# Side-chain replacements in a minibinder against a Prochlorococcus acetyltransferase

The target was [ribosomal protein bS18]-alanine N-acetyltransferase from Prochlorococcus.

Target sequence: MNLKIIQLGEMHLNDCVDLDQKSSNGLWSKSQWEKELTDPKRICLGIIELQTKKLLGLCSAWLVIDELHITFIAVDPRNQRKGIGKFLLSDLIKRSKSLQINHIFLEVKQNNEPAKALYNSMGFKTVGKRSNFYQDGSDALLLNKETNNRS

Starting minibinder sequence: MTIKEGVEKLNKFVDSGSKDEEKYFELLDLFDKFVDEDYAKENGPDIKQRKKEFREFSLSLVQLSHLNN

Structure prediction before any mutation:
């Protein structure tokens, strides 16, 4: 695969909605995606397969003072376990350093062992828990990574 | 309204199980306003506690966004 990471914008709206449908059962509406893709306080990254021009994965994060709060991470189901999620997160972490971001936060289903293992390998650590966070009633673990500074 | 009061309002809405997209956008705009005000303050008191409140607000907004499908 010949992959490229890009910043997503309004021209990618339908691709984001489609990926959300495929990976997350349409977690966000088209209006929510439009807000994410047009708001300057958001960072939306996508990974594109260059031959097909398909969006294979995305992440969205909110810029909050000196923190990034990741709000969405998804990888096309047909392209999972190919390092796409890691590639996106590595790029976001690199960008966080140039933006002088000190912390990245995310949440993950408590029982999602593959995602937890990935995040732990990238230096994220559990810092909390939110009960009944997801629509199926499952709990979320709250993870934090320190990024740019020596505190 | 304070950010703590905003968090309380948002959590009541989340606990209700509502799928009101218009309310989600209203609360998201409120969050953005609070963040902008803190950037303007830079040296405001109790920044550590306010960041904790921003994290709570953000997390509850993400949870609310998941109820809008």
């Amino acid at each position: 695969m010949n992959l490229k990471i890009i910043q997503l914008g309004e021209m990618h709206l339908n691709d984001c909605v489609d990926l959300d449908q495929k990976s997350s059962n349409g977690l966000w509406s088209k209006s929510q995606w439009e807000k994410e893709l047009t708001d300057p306080k958001r960072i939306c990254l996508g990974i594109i397969e260059l031959q097909t021009k398909k969006l294979l994965g995305l992440c969205s994060a909110w810029l909050v003072i000196d923190e990034l709060h990741i709000t969405f991470i998804a990888v096309d189901p047909r392209n999972q376990r190919k390092g796409i999620g890691k590639f996106l997160l590595s790029d976001l972490i690199k960008r966080s350093k140039s933006l002088q971001i000190n912390h990245i936060f995310l949440e993950v289903k408590q029982n999602n062992e593959p995602a937890k293992a990935l995040y732990n390998s990238m230096g994220f650590k559990t810092v909390g828990k939110r009960s009944n966070f997801y629509q199926d009633g499952s709990d979320a673990l709250l993870l934090n990574k320190e990024t740019n500074n020596r505190s | 309204m304070t950010i703590k009061e905003g968090v309380e309002k948002l959590n009541k809405f989340v606990d209700s199980g509502s799928k009101d997209e218009e309310k989600y956008f209203e609360l998201l705009d409120l969050f953005d306003k609070f963040v902008d005000e803190d950037y303007a303050k830079e040296n405001g008191p109790d920044i550590k506690q306010r960041k904790k409140e921003f994290r709570e607000f953000s997390l509850s907004l993400v949870q609310l966004s998941h109820l809008n499908n």

Every structure and binding outcome described here was computed, not measured.

## 1. V62→R

Replacing V62 with arginine in the binder's third helix was predicted to strengthen binding. Valine had rested against target T71 and F133. Arginine still met T71, but also formed a salt bridge with target E107 and a hydrogen bond to the backbone of target I70. Its length and positive charge probably suited polar partners that valine could not engage. The replacement was carried forward.

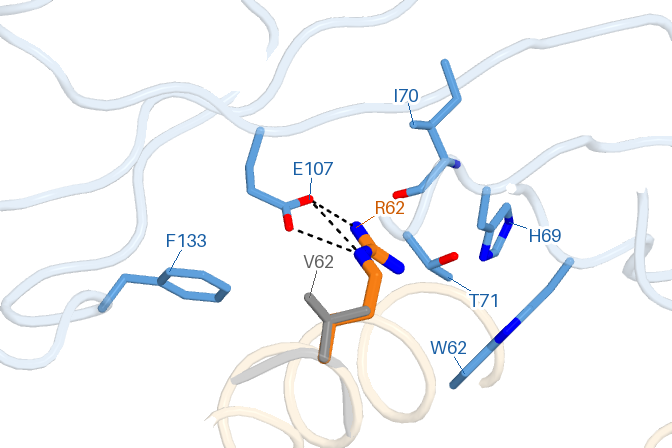
V62→R near target I70, T71, E107 and F133, with the old side chain gray, the new one orange and target residues blue. The close-ups each come from a single predicted structure, whose polar contacts are dashed; the description keeps to bonds found in a majority of the models.

## 2. N69→M

With N69→M at the binder's C-terminal end, predicted affinity was lower, and asparagine stayed. It had packed against target L27 and made hydrogen bonds to the backbone of target S24 and, through its own backbone, to target Q135. Methionine only grazed L27, suggesting that a polar amide held this tail in place better than a hydrophobic side chain.

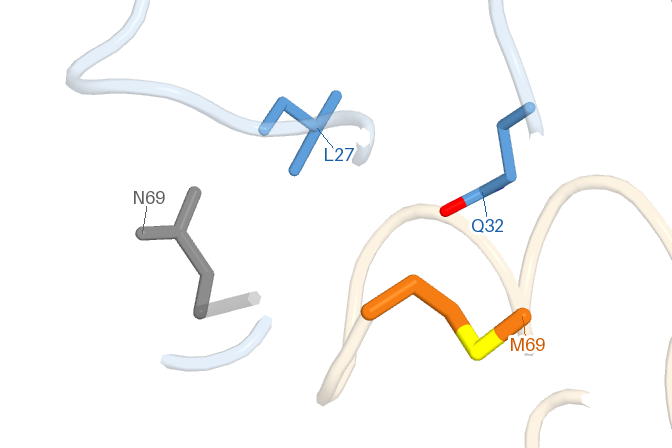
N69→M beside target L27 and Q32, with the old binder laid onto the new pose.

## 3. R62→N

The R62→N variant underperformed the best design so far in silico. Asparagine still packed against target T71 and hydrogen-bonded to target E107, but the salt bridge and the bond to the target's I70 backbone were gone. Polarity alone apparently could not substitute for the reach and charge of arginine, which was retained.

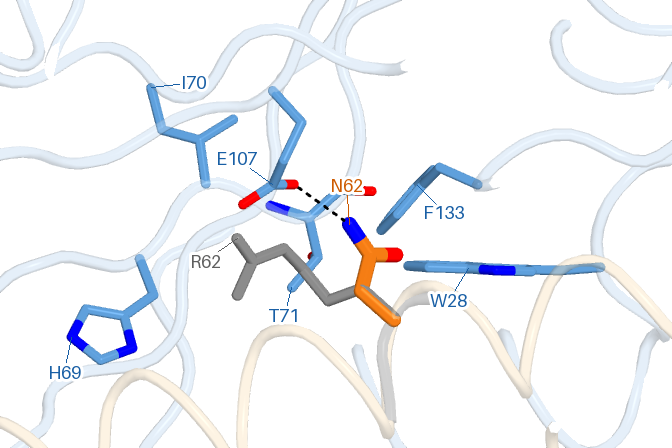
R62→N among target I70, T71, E107 and F133.

## 4. Y39→I

Y39→I, in the binder's second helix, left predicted binding about the same. Tyrosine and isoleucine each only brushed target I65, so the aromatic ring seemed to offer little advantage here. Other contacts rearranged without a net benefit, and tyrosine was kept.

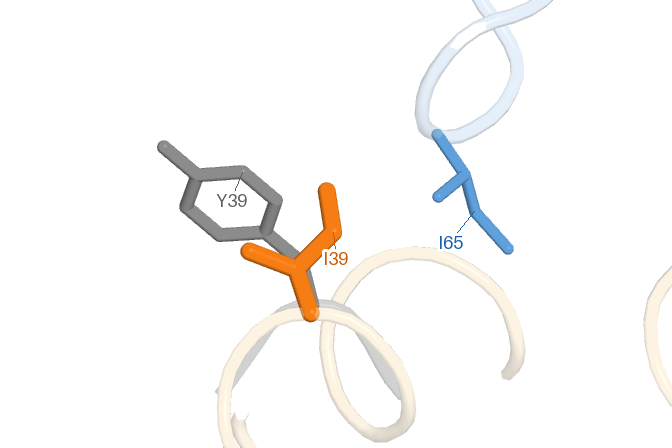
Y39→I next to target I65.

## 5. D36→E/R62→A

The modelled interface deteriorated sharply with D36→E/R62→A, and the pair was dropped. In the second helix, glutamate failed to keep the salt bridge that aspartate had made with target K41. In the third, alanine gave up arginine's bonds to target E107 and I70, and the binder shifted its pose. Lost charge pairing was a likely cause, though the cost could not be divided between the replacements.

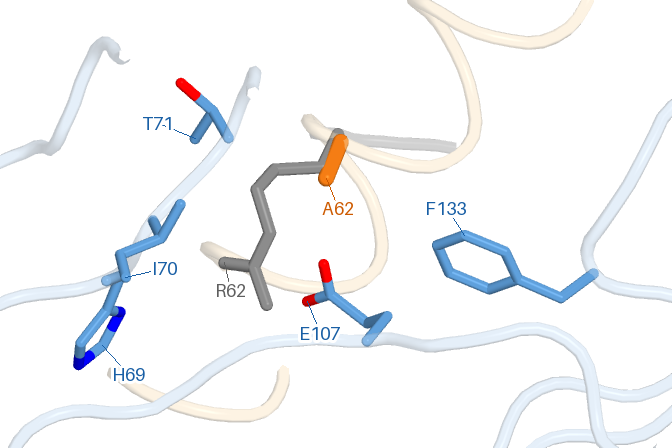
R62→A with target I70, T71, E107 and F133.

## 6. E56→W

E56→W, in the binder's third helix, was predicted to impair binding severely. Glutamate had formed a salt bridge with target R130, whereas tryptophan merely lay against it. Binder R62 also traded its hydrogen bond to target I70 for one to target H69. A large neutral ring appeared to be a poor substitute for a negative charge beside R130, and glutamate remained.

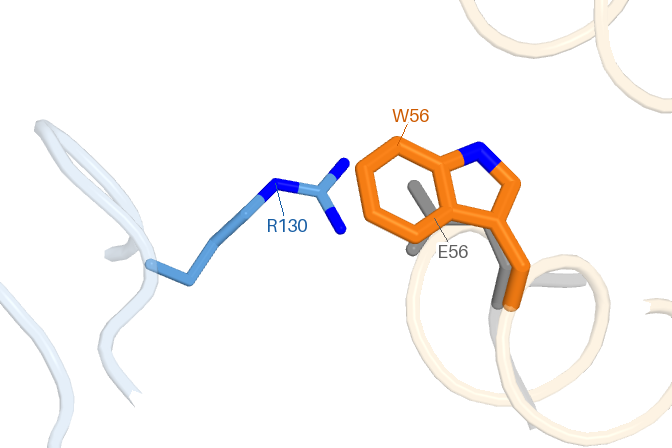
E56→W alongside target R130.

## 7. K19→S

Predicted affinity fell with K19→S, in a binder loop, so lysine was retained. It had hydrogen-bonded to target Q135, while serine made no lasting contact with the target. Serine can also donate a hydrogen bond, but was probably too short to span the gap.

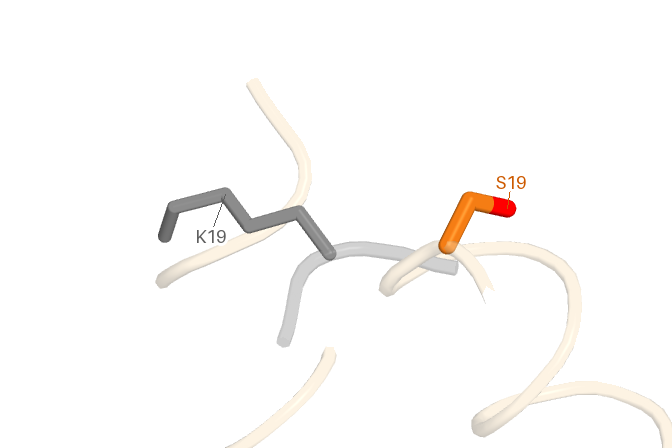
K19→S with the old binder laid onto the new pose and no target residue close enough to draw.

## 8. S60→E/N69→H

Together, S60→E/N69→H were predicted to weaken binding, and neither was kept. Glutamate in the third helix turned a hydrogen bond with target R130 into a salt bridge. At the tail, histidine lost asparagine's contacts with target S24, L27 and Q135 and only skimmed target S29. That loss resembled step 2, although neither replacement was tested alone.

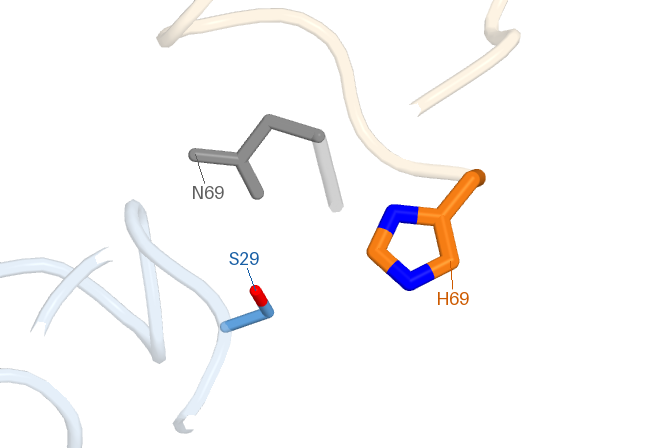
N69→H near target S29, with the old binder superimposed on the new pose.

## 9. L61→P/H66→N

The L61→P/H66→N variant underperformed by a wide margin in silico and was set aside. In the binder's third helix, L61 had packed against target W62, and H66 against target L27, F133 and Y134. The variant could not be placed reliably on the target, leaving its contacts unknown. Proline may have disrupted the helix, and asparagine may have lacked the packing surface of the histidine ring.

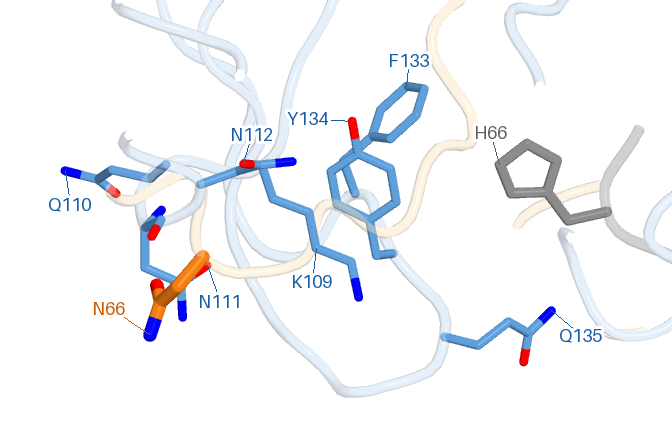
H66→N, with the variant laid onto the earlier design's pose, near target F133, Y134 and Q135.

## 10. L64→W

With L64→W in the binder's third helix, the modelled interface improved, and this became the best design so far. Leucine had made no persistent target contact, and tryptophan only just reached target Q32. Elsewhere, binder K51, L59 and S65 gained packing against target E67, E107 and L27, respectively, while hydrogen bonds to target I70 and W28 disappeared. These mixed changes did not clearly explain the gain.

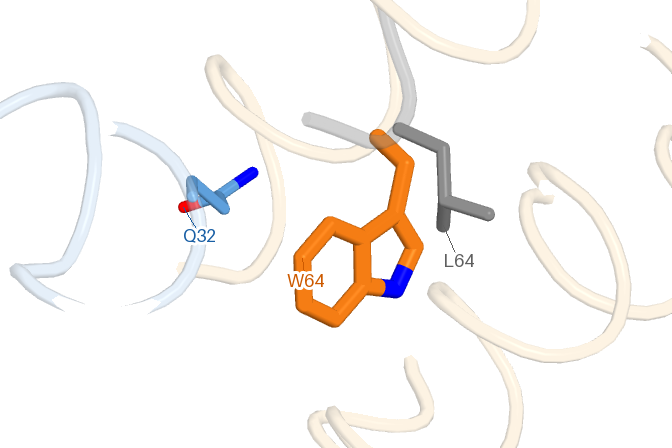
L64→W beside target Q32.

## 11. D32→N

D32→N, in the binder's second helix, made little difference to predicted affinity and was not adopted. Aspartate had formed salt bridges with target K35 and R42, but sat close to the negative charge of target D39. Asparagine hydrogen-bonded to target R42, while binder D29 took up the pairing with K35. That compensation, along with reduced repulsion, may have offset the lost charge.

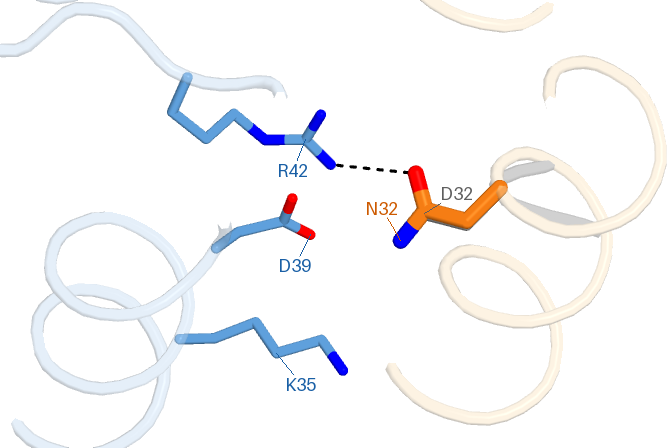
D32→N among target K35, D39 and R42.

## 12. L28→Q

The L28→Q variant performed about as well in silico as the best design so far. Glutamine preserved this second-helix position's packing against target K35 and W62 and added hydrogen bonds to target Q32 and R42. The cost of taking a polar amide out of water may have cancelled the value of those bonds. Leucine stayed.

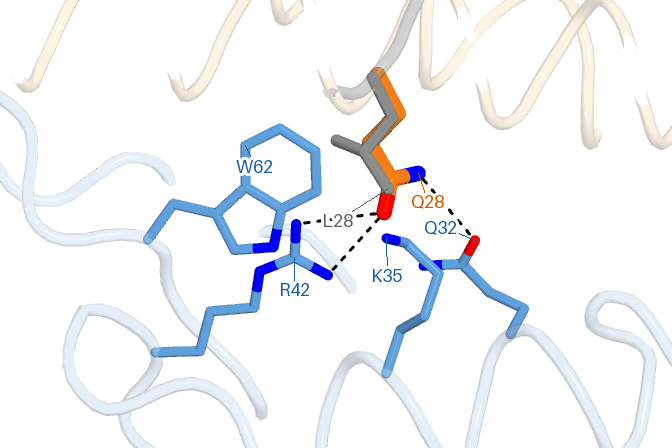
L28→Q with target Q32, K35, R42 and W62.

## 13. F25→P/S60→E

Predicted affinity was far lower with F25→P/S60→E, and both were discarded. Phenylalanine in the binder's second helix had lain across S31, Q32 and K35 of a target helix; proline kept none of these contacts. Binder E60 again formed a salt bridge with target R130. Losing the ring and straining the binder helix with proline was a plausible explanation, but a cost from glutamate could not be excluded.

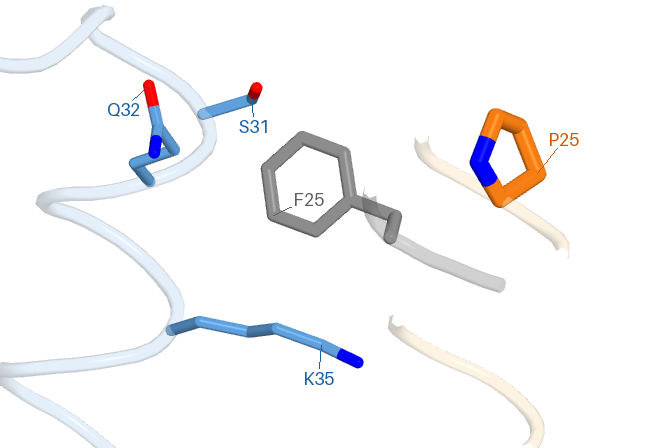
F25→P opposite target S31, Q32 and K35.

## 14. F25→L/F54→E

F25→L/F54→E was predicted to weaken binding greatly and was not carried forward. Binder F25 had covered target S31, Q32 and K35, while F54, in the third helix, had packed against target V64 and I65. No trustworthy pose emerged for the variant. Leucine offered less surface, and glutamate would be expected to suit a hydrophobic patch poorly, but their separate effects remained unknown.

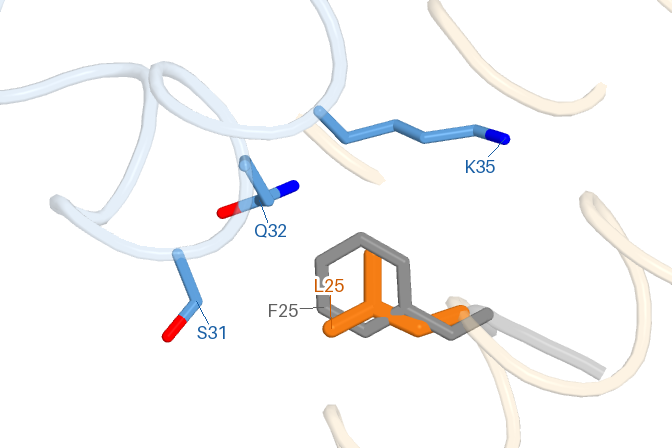
F25→L with target S31, Q32 and K35.

## 15. F25→Y/K51→E

The modelled interface deteriorated markedly with F25→Y/K51→E, so neither was retained. Tyrosine still packed against target S31 and Q32, though no longer K35, and hydrogen-bonded to target S29 and the Q32 backbone. In the third helix, lysine's salt bridge with target D66 gave way to a glutamate close to both D66 and E67 on the target. Charge repulsion seemed the likelier cause, although tyrosine was never tested alone.

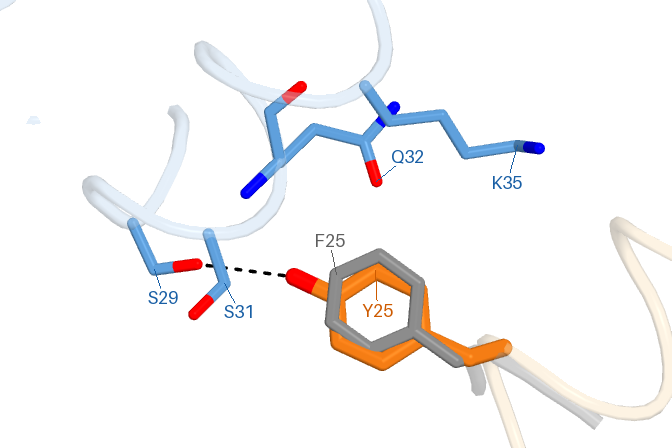
F25→Y near target S29, S31, Q32 and K35.

## 16. D38→A/E42→R

The D38→A/E42→R variant outperformed the best design so far in silico, and both replacements were kept. Binder D38, in the second helix, had packed against target I65, which alanine touched only lightly. In the following loop, binder E42 had lacked a stable contact, and arginine merely brushed I65. These contacts did not explain the gain. A less negative binder surface may have suited the nearby target D66 and E67, but neither replacement could be credited individually.

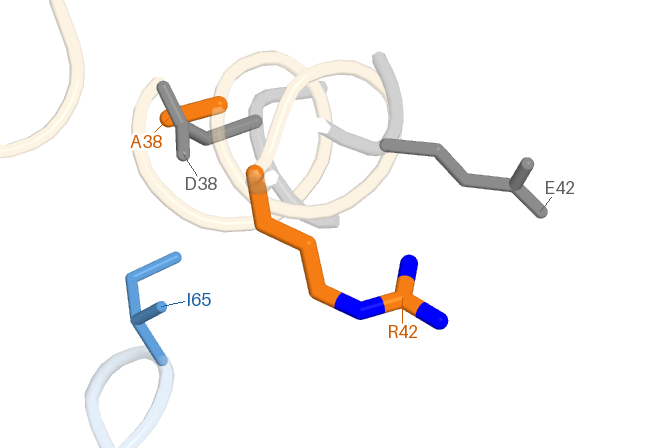
D38→A/E42→R beside target I65.

## 17. D32→A/R55→H

D32→A/R55→H was predicted to impair binding substantially, and the pair was dropped. Alanine lost the second helix's salt bridges from this position to target K35 and R42. Histidine, in the third helix, kept arginine's packing against target H69 and F105 but lost its salt bridge with target E67. Step 11 suggested that the charge at binder position 32 was dispensable, yet alanine also lacked asparagine's hydrogen bond, so either replacement could have contributed.

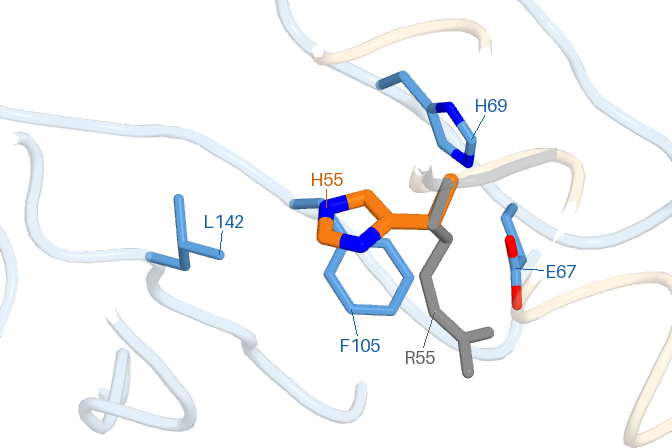
R55→H among target E67, H69, F105 and L142.

## 18. N69→Q

Predicted binding was essentially unchanged by N69→Q, and asparagine remained. At this stage, the binder's terminal asparagine hydrogen-bonded to target Q32 and the backbone of target L27. Glutamine instead bonded to the backbone of target S24 and N25 and packed against L27. Alongside the methionine and histidine variants, this suggested that an amide of either length could find partners here.

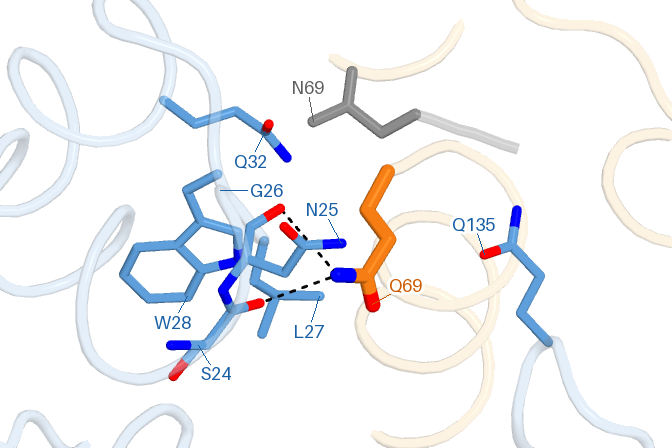
N69→Q near target S24, N25, L27 and Q32.

## The final design and what the predictions favor

The best design overall carried D38→A/E42→R/V62→R/L64→W. It far outperformed the starting design in silico, and its interface was predicted with confidence.

Final sequence: MTIKEGVEKLNKFVDSGSKDEEKYFELLDLFDKFVDEAYAKRNGPDIKQRKKEFREFSLSLRQWSHLNN

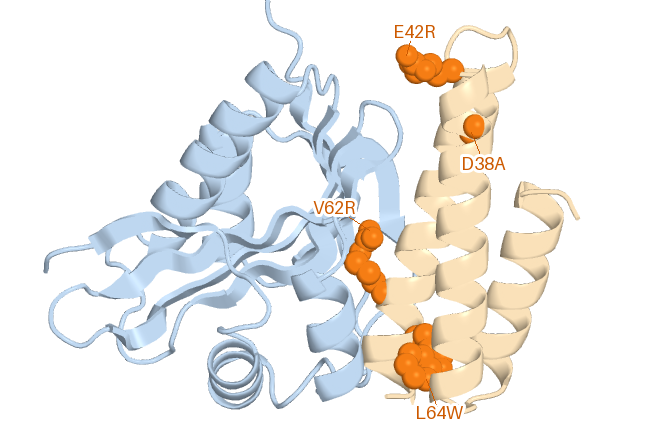
The whole final complex, with the target pale blue, the binder pale orange and side chains that differ from the start as orange spheres.

The predictions favor a helical binder that matches the target's charges locally. The clearest preferences were arginine at binder position 62, reaching target E107, and glutamate at 56, near target R130, although the latter's salt bridge was not evident in the final model. Lysine was preferred to serine at binder position 19. Paired replacements gave less direct support for binder K51 and R55 facing target D66 and E67, and for binder D36 facing target K41.

Around these charges, the models favor substantial packing side chains: binder F25 against the target's S31–K35 helix, F54 against target V64, L61 against target W62, and H66 against target L27, F133 and Y134. That evidence also came from paired replacements. Binder position 28 accepted leucine or glutamine, 32 aspartate or asparagine, 39 tyrosine or isoleucine, and 69 either amide. Binder W64 and the A38/R42 pair were favored for reasons the contacts left unclear.

The predictions argue against shortening the side chains at binder positions 19 and 62, or placing a bulky hydrophobic residue at 56 or 69. More tentatively, they disfavor proline in the contacting helices and acidic residues facing the target's V64–E67 stretch.